Q: How does a binder get a grip on a patch where greasy side chains lie among serines, exposed backbone and charged lysines? That is the problem posed by this site on a bacterial thioredoxin family protein, and the starting design is a 90-residue minibinder.

Target: MSIFNLKKEKSTEKKSTGENVSENINKSNSTSCLSIKILGSGCDKCDDLKNNTDEAIKELNINATVEHVEDLVEIVKYGVMSSPALVVNEKVVSLGRVLKKQEVEEILKKYI

Starting binder: NPPPMSKKELDELDRDIDFLLKLAKAYVKIFKDPKVYKIKRDDFDRALDKIRELLLIRLKYKGKVSKRSLRLYRKYRREQREFRKKYKNQ

Backbone model:
């Protein structure tokens, strides 16, 4: 099982401000930040997968970055043969499919 | 006896072929570095094998393959042979 560690930098300049409840929420939240990439160039399927992934991230309330990688020189570094591809923390988890929101959620749950 | 492919399925197959041909071009570009060739040569070989597979499927179901796609595939097979000669000791 992969361990999701986010070096959380509690650097604290203080915008926090009078939000007492927010600090409780911060304490209970996972600090892992997932790196999510969608590999593919100029395709409607890539856009659909990105939208579904964004929705899954929001539904699960996950701290994640999402990048759409369209540069083929970057894409070949992942060794994929199909587009779109979904990559989580540098591991290819889906190839050639437009995963629905729930399918993305099930995958991402393994990382939180 | 595979079922006939719809126009949508054939368009999707053609897009998959085109994507793989673009990947092959990217591999050729990065193989100027012999260290990259050593790491990625199997991926390049697999991409070319997949292109061949998809072109054969395309031919089987509609009897036609894009002349451009076939020309590019043949070009990248030639590039594959040249890299194997160039980097024989890798």
């Amino acid at each position: 099982m992969s361990i999701f560690n986010l070096k959380k930098e509690k650097s604290t300049e203080k915008k926090s401000t009078g939000e007492n409840v927010s600090e409780n929420i911060n304490k209970s939240n996972s600090t892992s930040c997932l790196s999510i990439k969608i590999l593919g160039s100029g395709c409607d399927k890539c856009d659909d997968l990105k939208n579904n992934t964004d929705e899954a991230i929001k539904e699960l309330n996950i701290n994640a970055t999402v990048e759409h990688v369209e540069d083929l020189v970057e894409i070949v570094k992942y060794g994929v043969m199909s587009s779109p591809a979904l990559v989580v923390n540098e591991k290819v988890v889906s190839l050639g499919r437009v995963l629905k929101k729930q399918e993305v959620e099930e995958i991402l749950k393994k990382y939180i | 006896n595979p079922p006939p492919m719809s126009k949508k399925e054939l368009d999707e197959l053609d897009r998959d072929i085109d994507f793989l041909l673009k990947l092959a071009k990217a591999y050729v570009k990065i193989f100027k570095d012999p260290k990259v060739y050593k790491i990625k040569r199997d991926d390049f070989d697999r991409a070319l094998d997949k292109i061949r597979e998809l072109l054969l499927i395309r031919l089987k179901y509609k009897g036609k393959v894009s002349k451009r796609s076939l020309r590019l595939y043949r070009k990248y097979r030639r590039e594959q042979r040249e890299f194997r000669k160039k980097y024989k000791n890798q």

A: It has to cover the nonpolar groups while leaving the polar ones with partners or water. All structures and binding effects discussed here are computed, not measured. At the start, the binder's first helix lies across target L72, V73, V76 and the loop from M81 to S83, and also reaches target K45. Its second helix meets target V76, K77 and M81. Each step mutates the best design so far, the incumbent, and is compared with it.

Q: What does K40->R do, in the binder's second helix?

A: It is predicted to weaken binding greatly. Binder K40 hydrogen-bonds to the backbone of target V76 and K77 and rests against K77, whereas the arginine variant cannot be placed reliably on the target. Both residues are positive, so charge alone seems not to be enough here.

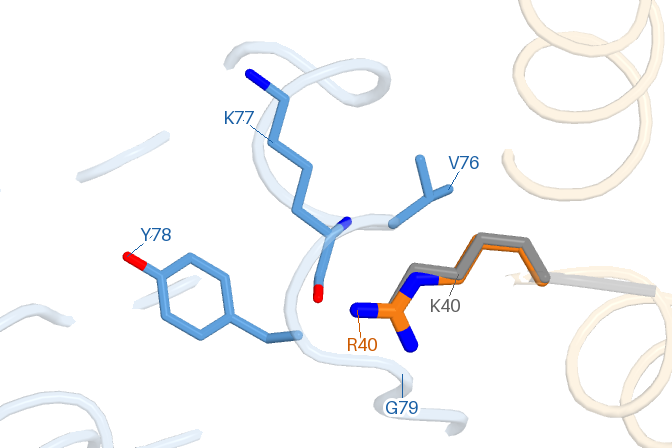
Binder K40->R near target V76 and K77, overlaid on the earlier pose, with the old side chain gray, the new one orange and target residues blue. Only one of the repeated predictions is pictured each time, with dashes for its possible hydrogen bonds; only those that persist from model to model count as bonds in the text.

Q: And I30->W, in the first helix?

A: That is far inferior by the score. I30 sits against target V73, and with tryptophan the binding arrangement becomes uncertain. The broad indole may be too large for a spot that accommodates a compact, branched side chain.

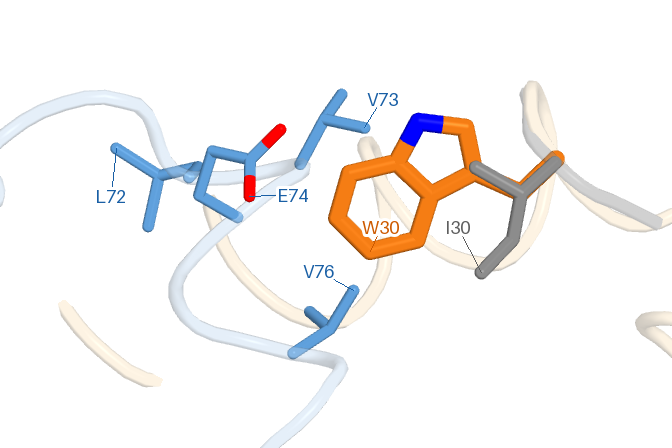
Binder I30->W overlaid on the earlier pose, beside target L72, V73 and V76.

Q: How does F19->L fare, on the same helix?

A: Predicted binding weakens sharply. F19 lies along target M81, S82 and S83, and the leucine variant has no dependable pose. Leucine is still hydrophobic, which suggests that the loop needs the size or flat face of the ring.

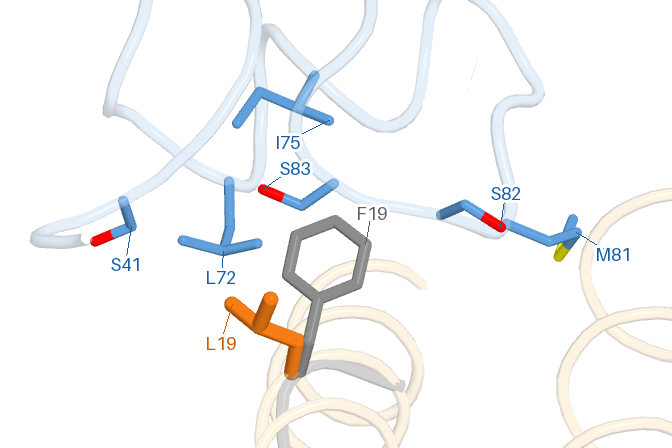
Binder F19->L laid onto the earlier pose at target M81, S82 and S83.

Q: What about E12->L, earlier in that helix?

A: The mutation is predicted to weaken binding. E12 forms a salt bridge with target K45, while leucine makes no lasting contact with the target. The likely cost is a charge pair lost with no packing gained in return.

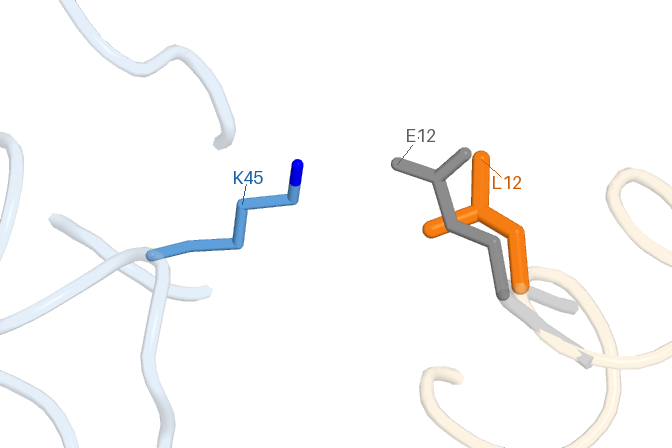
Binder E12->L beside target K45.

Q: Suppose A26->F and K40->W come together, one in each helix?

A: By the score, the pair is far inferior. A26 nestles against target L72 and V73, and K40 bonds to the target backbone at V76 and K77. With both rings introduced, no convincing complex emerges. Crowding is plausible, but this step cannot say which mutation is responsible.

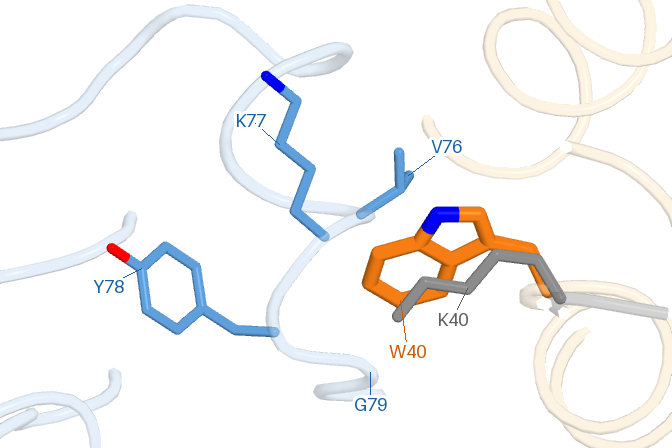
Binder K40->W superimposed on the earlier pose near target V76 and K77.

Q: What happens with Y27->E, in the first helix?

A: A large loss of binding is predicted. Y27 covers target V76, and the glutamate variant cannot be positioned with confidence. A carboxylate is costly to withdraw from water and probably makes a poor cover for valine.

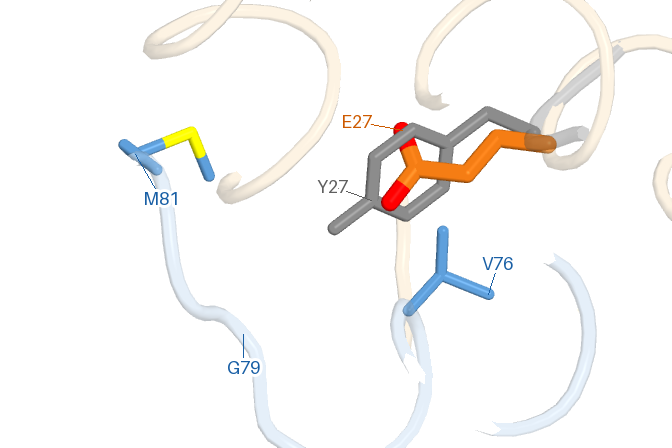
Binder Y27->E on the earlier pose, with target V76, G79 and M81.

Q: Back at binder position 19, what does F19->A give?

A: A design far inferior to the incumbent by the score. The ring's contacts with target M81 through S83 give way to an unresolved pose. Alanine's methyl group presumably cannot span that loop, which agrees with the leucine result.

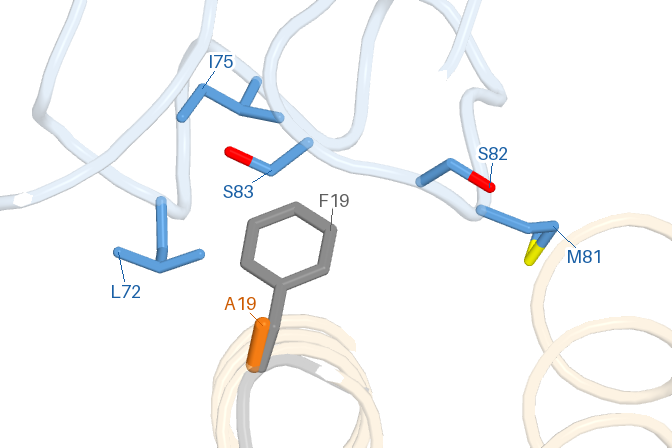
Binder F19->A overlaid on the earlier pose by target M81, S82 and S83.

Q: And K40->Y with A47->F, both in the second helix?

A: Together they are predicted to weaken binding severely. In the incumbent, K40 engages target V76 and K77 and A47 sits against target M81; the variant's contacts are too uncertain to describe. Phenylalanine might crowd the methionine, though the two mutations are not separated here.

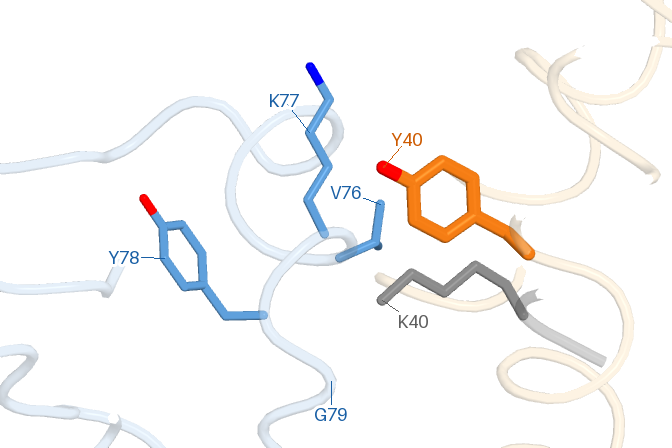
Binder K40->Y with target V76, K77, Y78 and G79.

Q: What does a positive charge do at binder position 27, with Y27->R?

A: It comes out far inferior by the score. Tyrosine's packing against target V76 is given up, and no trustworthy pose replaces it. Since both charges fare badly, the trouble is probably the missing ring more than the sign of the charge.

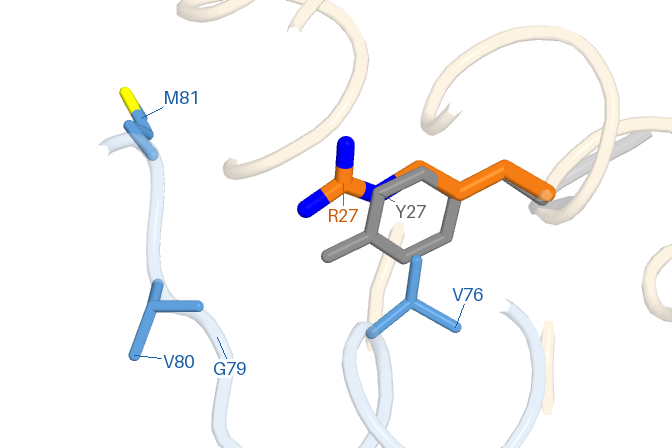
Binder Y27->R near target V76, G79, V80 and M81.

Q: How about L20->A together with Y27->N, in the first helix?

A: Binding is expected to be much weaker. L20 contacts target M81 and Y27 contacts target V76, and the double mutant finds no settled placement. Both mutations remove nonpolar surface, a likely cause, but their shares of the loss are unknown.

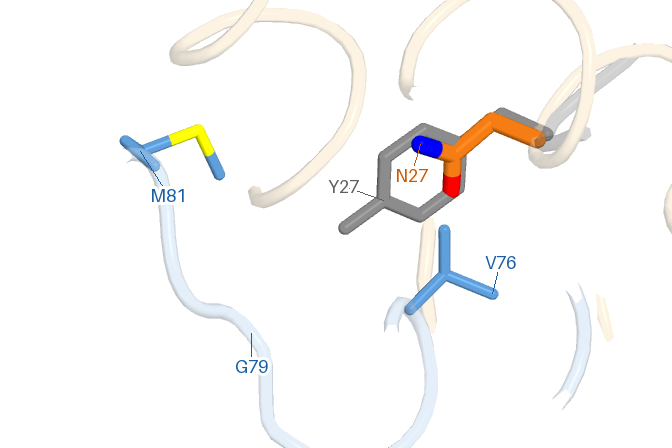
Binder Y27->N laid over the earlier pose, near target V76, G79 and M81.

Q: What comes of D43->E, in the second helix?

A: It is inferior by the score. D43 only grazes target G79 and M81, and glutamate, one methylene longer, brushes target V76 as well. Its charge may come too near nonpolar surface, but such faint contacts explain little.

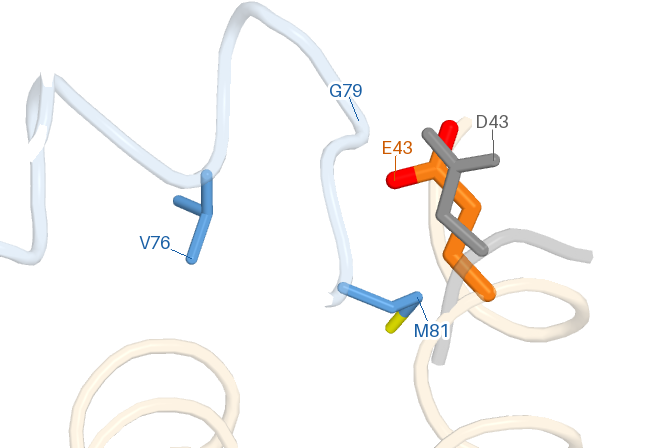
Binder D43->E alongside target V76, G79 and M81.

Q: And F19->V, in the first helix?

A: This is predicted to weaken binding drastically, so the starting design is still the incumbent. Where F19 covers target M81 through S83, valine yields no reliable complex. Valine is also a poor helix former, but leucine and alanine are good ones, so the lost ring is the simplest shared explanation.

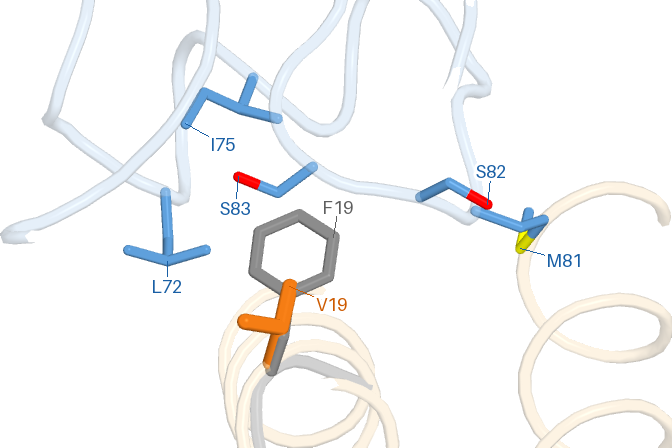
Binder F19->V superimposed on the earlier pose at target M81, S82 and S83.

Q: What about L21->F in the first helix, with V36->N in the second?

A: The pair is superior by the score, and this design becomes the incumbent. Neither position keeps steady contact with the target before or after, so the contacts do not explain the gain. An effect on the binder's own fold is possible, and neither mutation can be credited alone.

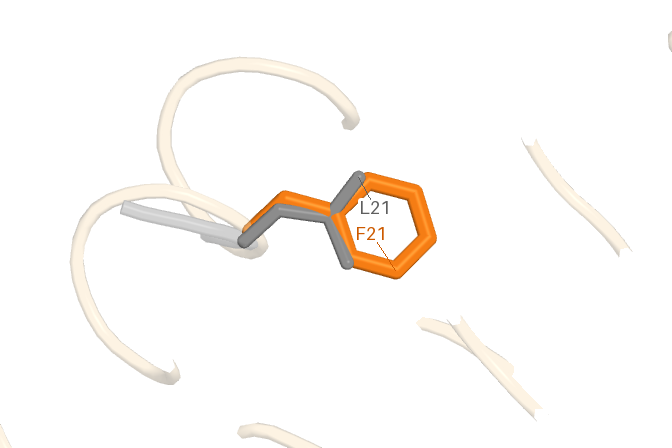
Binder L21->F, with no target residue near enough to be drawn.

Q: On that background, what do K40->R and D43->E do in the second helix?

A: They are predicted to weaken binding greatly, and neither is kept. The incumbent's K40 still bonds to the backbone of target V76 and K77, while D43 skims target V76, G79 and M81. The variant has no well-defined pose, in keeping with the losses from each mutation alone on the starting design.

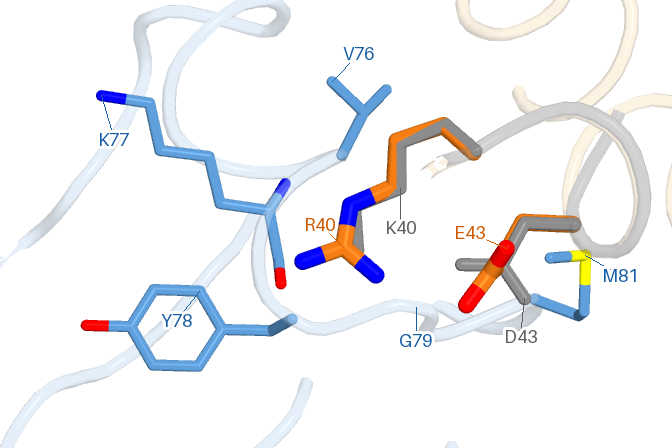
Binder K40->R and D43->E overlaid on the earlier pose, near target V76, K77, G79 and M81.

Q: What does K40->Y do without an accompanying mutation?

A: It is predicted to strengthen binding, and Y40 joins F21 and N36 in the incumbent. Tyrosine gives up lysine's backbone hydrogen bonds but still lies against target K77, and binder Y27 gains a hydrogen bond to the backbone of target V76. The new ring may suit the hydrocarbon stretch of K77 while removing a positive charge from beside it. This casts suspicion on A47->F in the earlier pairing, although the background has also changed.

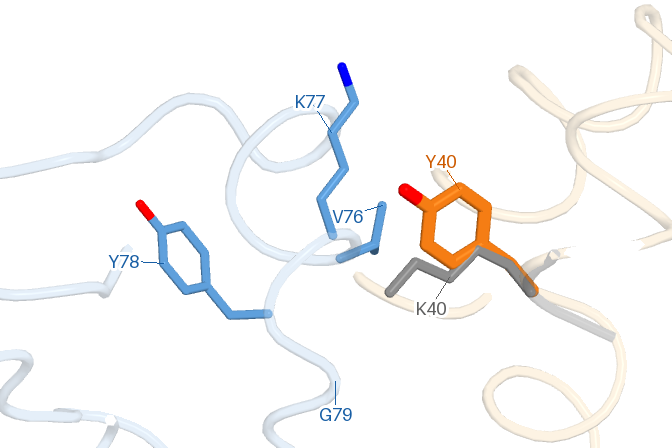
Binder K40->Y beside target V76, K77, Y78 and G79.

Q: And K50->R, farther along the second helix?

A: By the score it is superior, so R50 is carried forward. Neither lysine nor arginine makes a persistent target contact here. The binder's pose shifts, which hints at an indirect effect, but the cause is unclear.

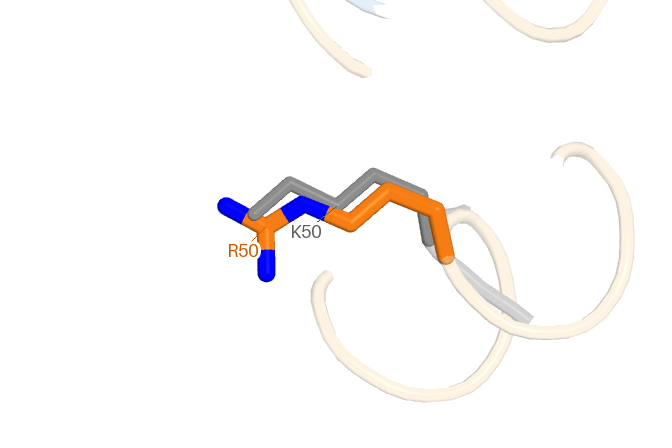
Binder K50->R, with no target residue within drawing range.

Q: What does R58->Y do, on the same helix?

A: It is predicted to weaken binding, and the incumbent keeps R58. Neither side chain steadily touches the target, so the contacts offer no explanation.

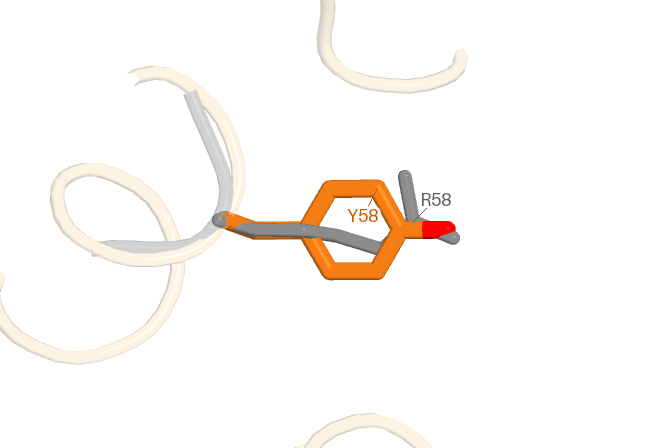
Binder R58->Y with the old binder laid onto the new pose and no target residue close enough to show.

Q: Which design is best overall?

A: The one carrying L21->F, V36->N, K40->Y and K50->R. It is far superior to the start by the score, and its interface is predicted with confidence.

Final binder: NPPPMSKKELDELDRDIDFLFKLAKAYVKIFKDPKNYKIYRDDFDRALDRIRELLLIRLKYKGKVSKRSLRLYRKYRREQREFRKKYKNQ

Beyond the changes around Y27 and Y40, binder L23 now reaches target L72 and M81 as well as V76, and binder R46 hydrogen-bonds to the backbone of target G79. Binder A26 keeps its packing with target L72 but no longer with V73.

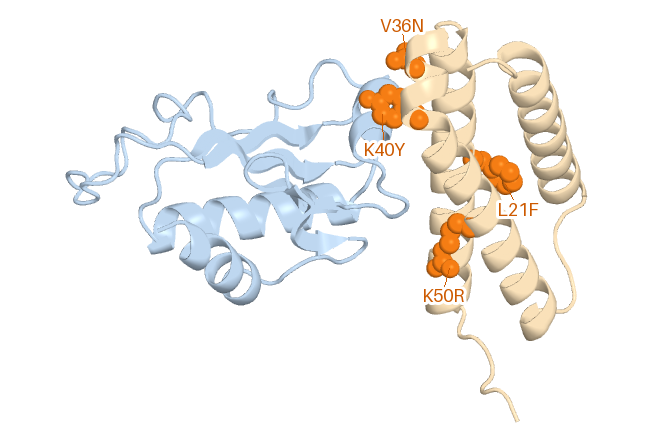
The whole final complex, with the target pale blue, the binder pale orange and side chains that differ from the start as orange spheres.

Q: So what does this target want from a binder?

A: The predictions favor a nonpolar helical face with polar partners around its edge. They favor aromatic rings at binder F19, over target M81 through S83, and at binder Y27, on target V76. Binder L20, K22, L23, A26, I30 and A47 complete the packing around target L72, V73, V76 and M81. At the edge, they favor an acid at binder position 12 for target K45 and, in the background with F21 and N36, tyrosine at position 40 against target K77. Binder Y27 and R46 supply hydrogen bonds to the target backbone.

They disfavor smaller aliphatic residues at binder position 19, either charge at 27, tryptophan at 30, arginine at 40 and glutamate at 43. Large rings at 26 and 47 are suspect, though that evidence comes only from paired mutations. Positions away from the contact surface count too: the predictions favor F21 with N36, and arginine at both 50 and 58.